The target, a SUKH-4 family immunity protein from Paenibacillus or possibly one domain of it: MKRVVVYDPDLVRSVNLPEKVEACLLKEGIPLIEPADAVLGVRFQSFADMGLLHAGERKLLPIGYEWEPESAILGLAQGSGHLCSFHPASGQSGFVNSDIRLFLLFLSCVRSFTASHSEGDQVTIWTAEEMRE

The starting design, an 83-residue minibinder with three helices: MTVEEAIEQFRESLEGIAEENKEDLKEGDKLMTKANAARLIKGMTKRVEDKREELGNDDEKVEEVKNFVTAAIEEIYEILQAQ

Here is the predicted structure of the unmutated complex.
């Protein structure tokens, strides 16, 4: 049984996401990732008490974080549904992918790549012994 | 598997997934955006730093490995953008 993040449907609907993006959150489900299984520090969760983020003129629905919630929050832009990274310390945000589904596919590629080299430490692919010196 | 083969395999994986999903992509959409390349660089260089004992805690060697990883990922990004 696949575990998924439970997002507040009313909050999700309030940001008028593209239908396929909304369905990804409310119907298909975004994976609930254990800390040990995180790819590049990415985890998804509900931020029900936070409401929407405000990055200048842009409103973002928070859906996850990178490494730690205080460092970088992943959010979906109202209307466009673009995935953005919001940094609470600076109040700045940046574009990540036009669609959460693309980001999930990217993470899947990274996971598959790192898993295929799991018999050794993934860093060993990039060690000096394997680099041309 | 060589480092060159591993890099090529990863690039081909990104290209294949993008092709499989091209009907859902808007013109110009990419899996490997500039932000994702930066995210990958950060994650992989952090893994190098976490393993500095395997490099003898040699600051110059650690930086050399990080620079190699960064350059490899930047090259993948540039190749994917040219398509």
């Amino acid at each position: 049984m696949k575990r998924v993040v439970v997002y507040d449907p009313d909050l999700v609907r309030s940001v008028n996401l593209p239908e396929k993006v909304e369905a990804c959150l409310l119907k298909e489900g975004i994976p609930l990732i254990e800390p040990a299984d995180a790819v590049l520090g990415v985890r998804f969760q509900s931020f029900a008490d936070m409401g929407l983020l405000h990055a200048g003129e842009r409103k973002l629905l928070p859906i996850g974080y990178e490494w730690e919630p205080e460092s970088a929050i992943l959010g979906l832009a109202q209307g466009s549904g673009h995935l953005c990274s919001f940094h609470p310390a600076s109040g700045q945000s940046g574009f990540v992918n036009s669609d959460i589904r693309l980001f999930l596919l990217f993470l899947s590629c990274v996971r598959s790549f790192t898993a295929s080299h799991s018999e050794g430490d993934q860093v060993t692919i990039w060690t000096a012994e394997e680099m041309r010196e | 598997m060589t480092v060159e083969e591993a890099i090529e395999q990863f690039r081909e994986s990104l290209e294949g997934i993008a092709e499989e999903n091209k009907e859902d992509l808007k013109e110009g959409d990419k899996l490997m955006t500039k932000a994702n390349a930066a995210r990958l660089i950060k994650g992989m260089t952090k893994r190098v730093e976490d393993k500095r004992e395997e490099l003898g805690n040699d600051d110059e060697k650690v930086e050399e490995v990080k620079n190699f990883v960064t350059a490899a990922i930047e090259e993948i990004y540039e190749i994917l953008q040219a398509q």

The site centers on a target helix that presents Leu102, Phe103, Leu105, Phe106, Cys109, Val110 and Phe113, a hydrophobic surface covered by the binder's first two helices. The binder loop between them hydrogen-bonds to target Val96, Asn97 and Ser98, and the second helix also reaches target Glu66 and Trp67. All structures and outcomes here are computed rather than measured. Each mutant is built on and compared with the best design so far, the current lead.

The first change is Phe10→Met, in the binder's first helix, where the ring rests against target Cys109, Val110 and Phe113. The mutant ranks far worse. Of those three partners, methionine keeps only Phe113, which suggests that a slim, flexible chain cannot cover the patch as a broad ring does.

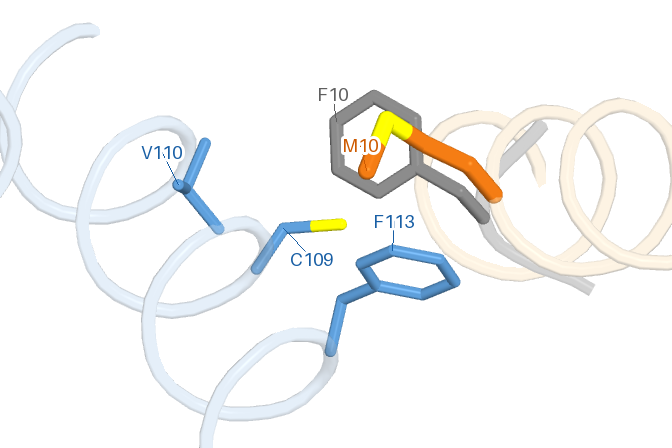
Phe10→Met beside target Cys109, Val110 and Phe113, with the old side chain gray, the new one orange and the target's residues blue. Dashes in these pictures mark polar contacts in a single prediction; only those that persist from model to model count as bonds in the text.

Asp29→Asn alters a binder loop residue that hydrogen-bonds to target Ser98. It is predicted to be damaging. Asparagine keeps the bond, so the contacts offer no clear explanation, though the lost negative charge may matter in this setting.

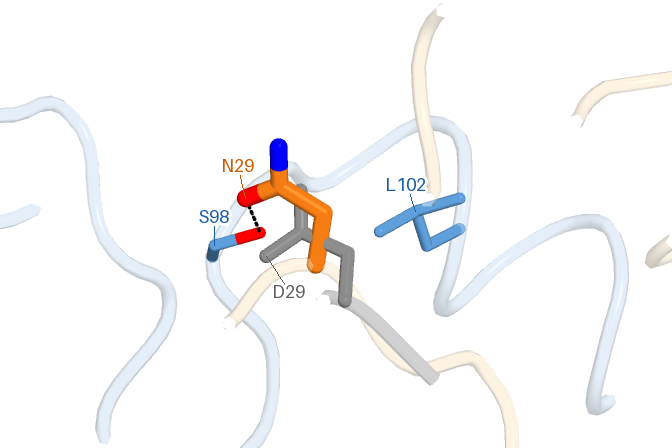
Asp29→Asn with target Ser98 and Leu102.

In the second helix, Lys42→Phe replaces a side chain lying against target Trp67. This mutant ranks better and becomes the current lead. Phenylalanine meets the same tryptophan, probably offering it a flatter, more rigid nonpolar partner than lysine did. Elsewhere, binder Ile73 gains contact with target Trp126.

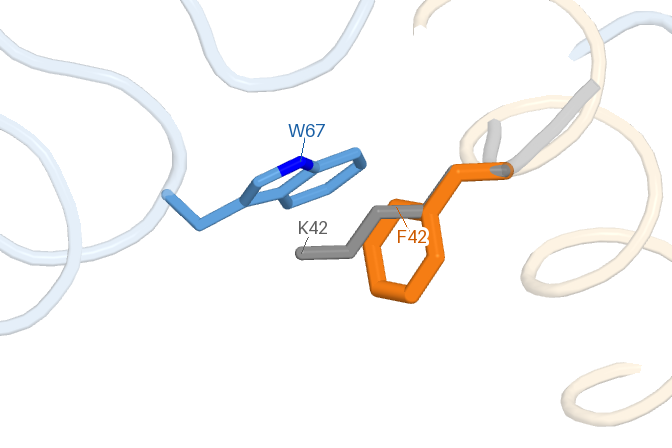
Lys42→Phe with target Trp67.

Ser13→Ile/Lys30→Glu changes a first-helix serine that only grazes target Cys109 and a loop lysine with a backbone hydrogen bond to target Asn97. The pair is predicted to be advantageous, and both changes are carried forward. Ile13 settles against target Cys109, Ser112 and Phe113, Glu30 keeps the backbone bond, and binder Gln9 now touches target Phe113 and hydrogen-bonds to His117. Extra hydrophobic burial at position 13 is a plausible reason, but neither change is tested alone.

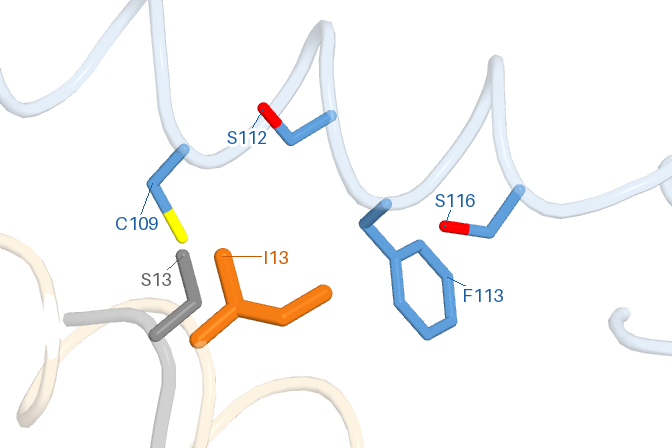
Ser13→Ile with target Cys109, Ser112, Phe113 and Ser116.

Phe10→His returns to the ring covering target Cys109, Val110 and Phe113. The result is expected to be a much weaker binder. Histidine holds no lasting contact, the binder shifts, and its Gln9 loses both new partners. Taken with methionine, this suggests that the position needs breadth and hydrophobicity together.

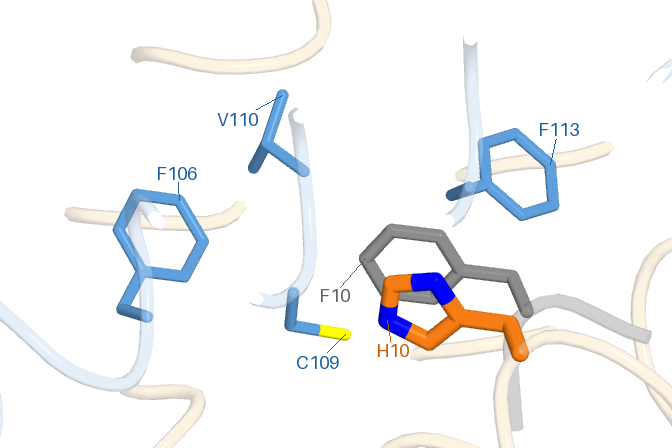
Phe10→His with target Phe106, Cys109, Val110 and Phe113.

Lys26→Glu/Asp29→Lys reverses two binder charges. Lys26, in the first helix, has no regular target partner, while Asp29 bonds to target Ser98 and leans on Leu102. The mutant ranks far worse. Neither new residue engages the target, and the binder slides, taking Met1 and Gln9 off target His117. The lost loop contacts may contribute, but the two changes cannot be separated.

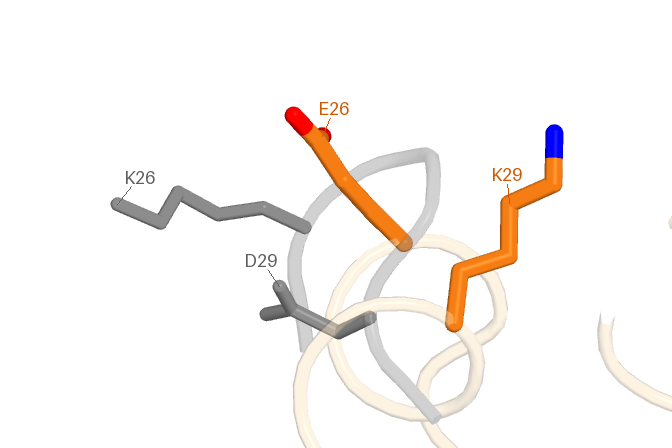
Lys26→Glu/Asp29→Lys, with the old binder superimposed on the new pose.

Next is Gln9→Glu/Ile13→Met/Lys61→Ala. Gln9 meets target Phe113 and His117, Ile13 covers target Cys109, Ser112 and Phe113, and Lys61, in the third helix, touches target Ala128 and forms a salt bridge with Glu129. Together the changes are predicted to be damaging. Glu9 preserves its contacts, but Met13 lets go of target Cys109 and Ala61 loses both partners. Either loss could be responsible.

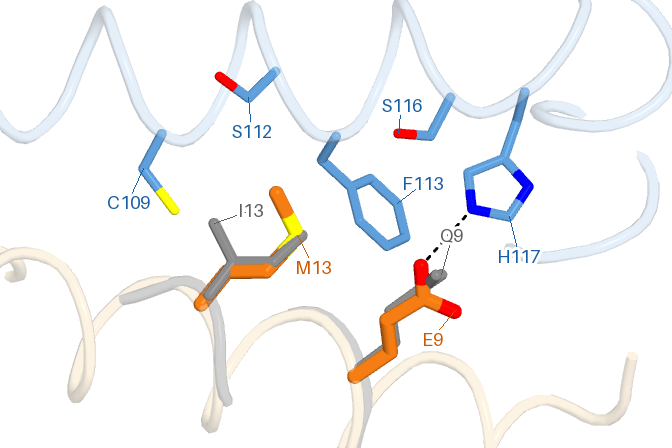
Gln9→Glu/Ile13→Met with target Cys109, Ser112, Phe113, Ser116 and His117.

Glu12→Lys/Asp29→Lys involves a first-helix glutamate that stays clear of the target and the aspartate beside target Ser98 and Leu102. A much weaker binder is expected. Neither lysine finds a stable partner, and binder Phe10 loses target Val110. The missing contacts or the added positive charge might be unfavorable in this particular combination.

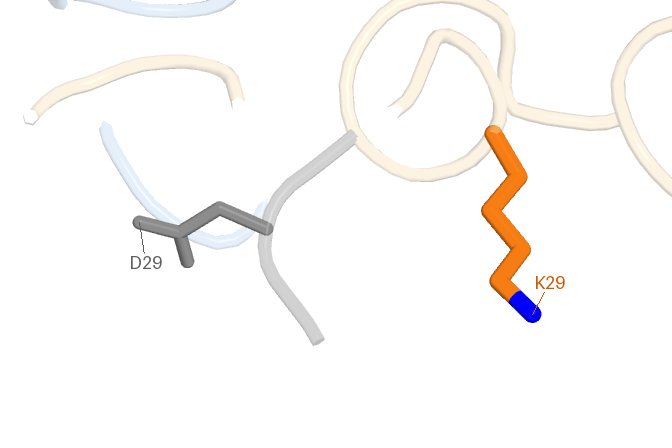
Asp29→Lys, with the old binder overlaid on the new pose.

In Gln9→Ile/Leu31→Phe/Arg39→His, Gln9 starts out against target Phe113 and His117. Leu31, in the loop, has a backbone bond to target Asn97 and lies on Leu102 and Leu105. Arg39, in the second helix, forms a salt bridge with target Glu66 and touches Val96, Phe103 and Phe106. This mutant ranks far worse. Ile9 disengages, Phe31 trades target Leu102 for Phe106, and His39 bonds to the backbone of target Leu40 and touches Glu66 without a salt bridge. The binder also shifts. A shorter, mostly neutral histidine is probably a poor substitute for arginine, though any of the three changes may share the blame.

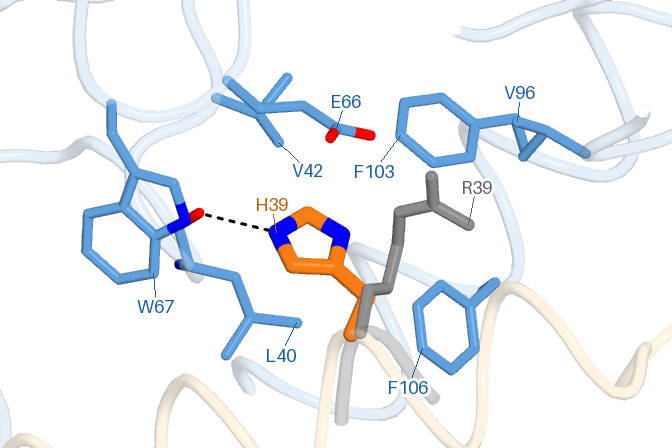
Arg39→His with target Leu40, Val42, Glu66, Trp67, Val96, Phe103 and Phe106.

Leu55→Ile affects a second-helix residue with no persistent target contact. It ranks worse, even though isoleucine now reaches target Thr127. The contacts do not account for this; branching close to the backbone may suit the helix less well.

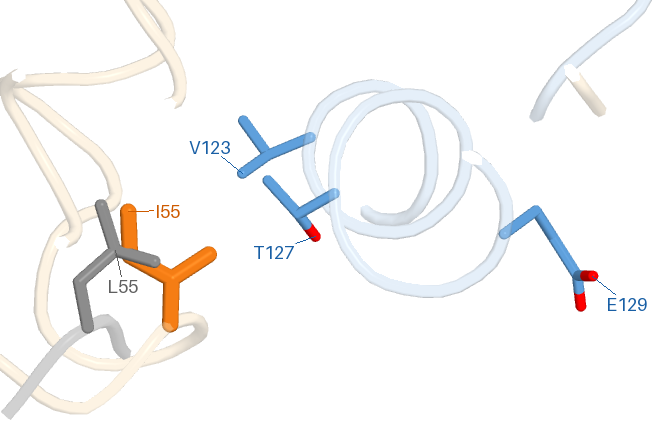
Leu55→Ile with target Val123, Thr127 and Glu129.

Leu14→Gly changes a first-helix residue that sits on target Cys109. It is predicted to be severely damaging. Glycine only brushes the cysteine, and it probably both leaves a cavity and loosens the helix.

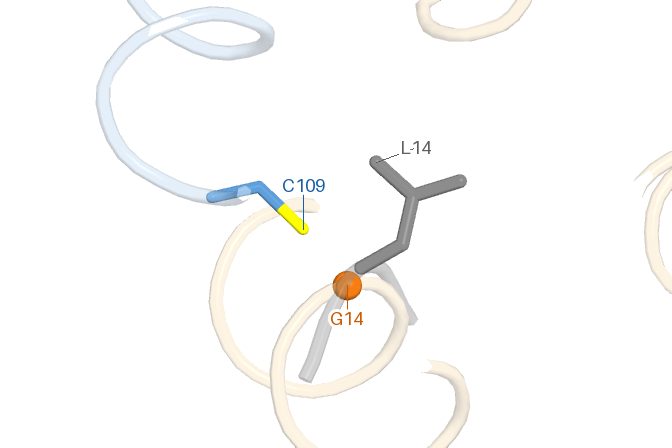
Leu14→Gly with target Cys109.

With Lys51→Val, the old second-helix side chain makes only glancing contact with target Val123. The mutant ranks far worse. Valine has no consistent partner, and the binder adopts a different pose. So faint a contact hardly explains this, but the lost charge or valine's low helix preference might.

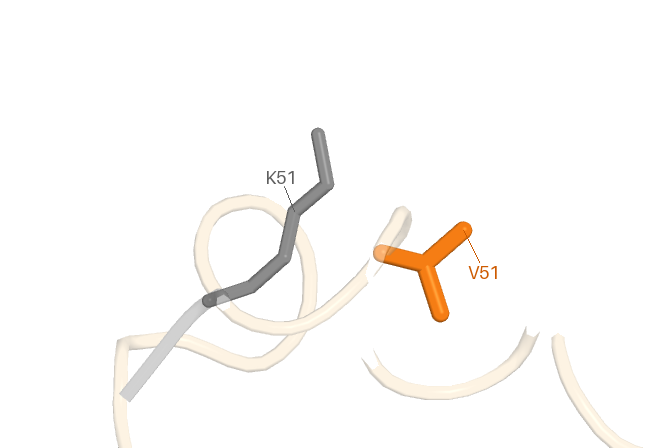
Lys51→Val, with the old binder superimposed on the new pose.

At the binder's N terminus, Met1→Lys replaces a residue resting on target His117. This is expected to give a much weaker binder. Lysine lies against target Glu130 instead, so the methionine may have helped hold this end in place in the current pose.

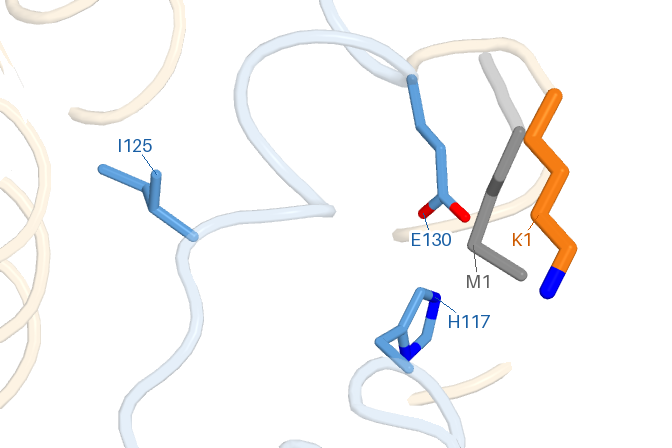
Met1→Lys with target His117, Ile125 and Glu130.

Ala35→Pro falls near the start of the second helix, where alanine skims target Phe95 and Val96. It ranks worse. Proline skims only Phe95, and the binder moves: Ile17 and Glu20 gain contacts on the target helix while Met1 and Gln9 lose theirs. Proline's constrained backbone may be what displaces it.

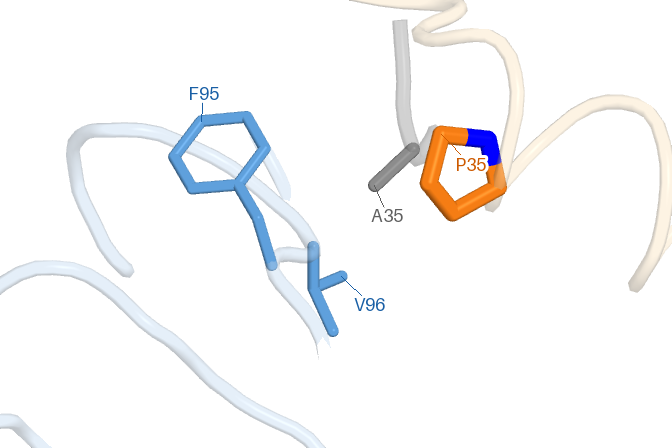
Ala35→Pro with target Phe95 and Val96.

Phe10→Asp/Asn21→Asp/Leu25→Met runs along the first helix, where Phe10 covers target Cys109, Val110 and Phe113, Asn21 meets target Leu105, and Leu25 just reaches target Leu102. The combination is predicted to be highly damaging. The binder cannot be placed reliably, so no new contacts can be read. A charge facing the hydrophobic patch is a likely cause, consistent with the other changes at position 10, but it is not isolated here.

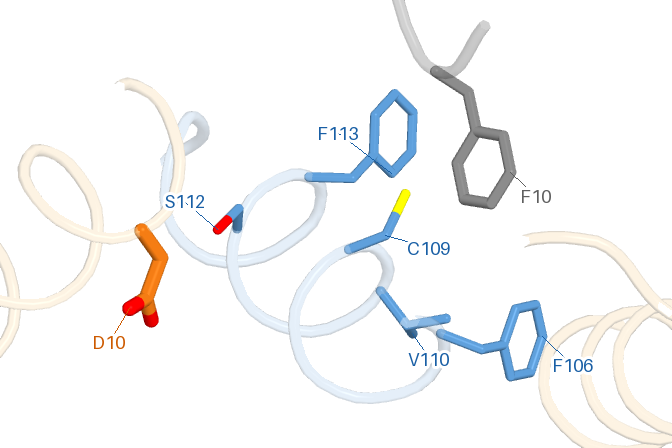
Phe10→Asp, overlaid on the earlier design's pose, with target Phe106, Cys109, Val110, Ser112 and Phe113.

Glu12→Lys/Glu23→Lys/Asp29→Lys replaces two first-helix glutamates without stable target partners, along with the aspartate at target Ser98 and Leu102. The mutant ranks better, and all three changes enter the current lead. Lys12 and Lys23 stay off the target, while Lys29 touches target Leu102 and sits near the like-charged Arg132. The binder shifts, bringing Ile17 onto target Val110 and Phe113 and Glu20 onto target Cys109, as Met1 and Gln9 disengage.

Glu23→Lys is all that distinguishes this mutant from the much poorer Glu12→Lys/Asp29→Lys, so it makes the difference in this background. It may act indirectly, through the charge pattern along the helix. The new contacts alone are not enough to explain the gain, since Ala35→Pro produces similar ones.

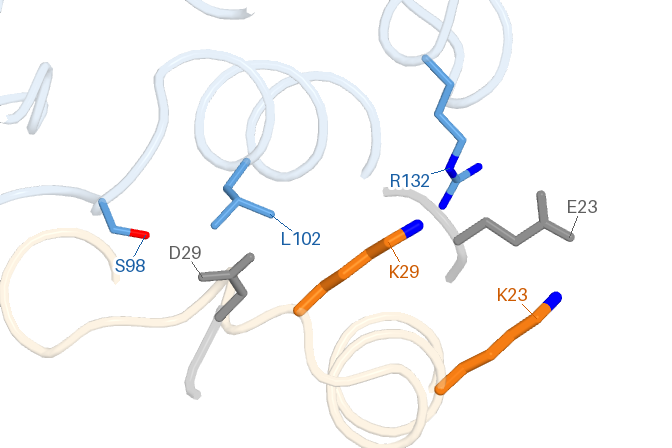
Glu23→Lys/Asp29→Lys with target Ser98, Leu102 and Arg132.

Lys46→His changes another second-helix neighbor of target Trp67. It is predicted to be tolerated, ranking about the same, and the current lead keeps its lysine. Histidine also touches the tryptophan, so either side chain appears able to supply this contact.

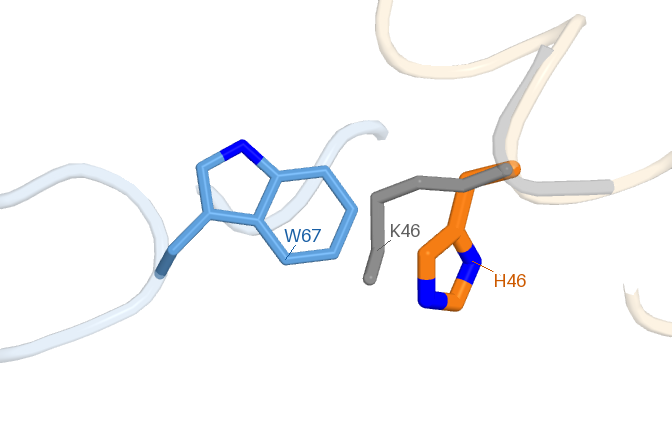
Lys46→His with target Trp67.

The best design overall carries Glu12→Lys/Ser13→Ile/Glu23→Lys/Asp29→Lys/Lys30→Glu/Lys42→Phe. It ranks far better than the start, and its interface is predicted with confidence.

Its sequence: MTVEEAIEQFRKILEGIAEENKKDLKEGKELMTKANAARLIFGMTKRVEDKREELGNDDEKVEEVKNFVTAAIEEIYEILQAQ

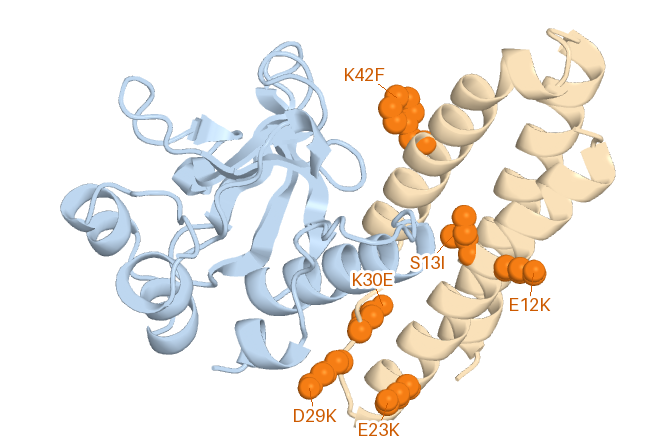
The final complex, with the target pale blue, the binder pale orange and the side chains that differ from the start as orange spheres.

Against this target, the predictions favor nonpolar cover along the helix from Leu102 to Thr114. In the best design it comes from binder Ile13, Ile17, Leu31, Met32, Leu40 and Met44. They also favor phenylalanine at binder position 10 and leucine at 14, although both are tested only before the pose shifts and neither is among the final contacts.

Around that surface, the favored design keeps a polar framework. Binder residues 30 and 31 make backbone hydrogen bonds to target Asn97, binder Asn36 bonds to the same residue, and binder Thr33 and Arg47 bond to the backbones of target Val96 and Thr114, respectively. A long, positive side chain at binder position 39 pairs with target Glu66. Beside target Trp67, an aromatic ring is preferred at binder position 42, while lysine or histidine serves at 46.

The predictions disfavor slimmer or polar residues at binder position 10, glycine at 14, proline at 35, valine at 51, isoleucine at 55 and, in the earlier pose, lysine at 1. Charges along the first helix and loop are best judged in combination, since Lys29 appears in two poorly ranked mutants as well as in the best design.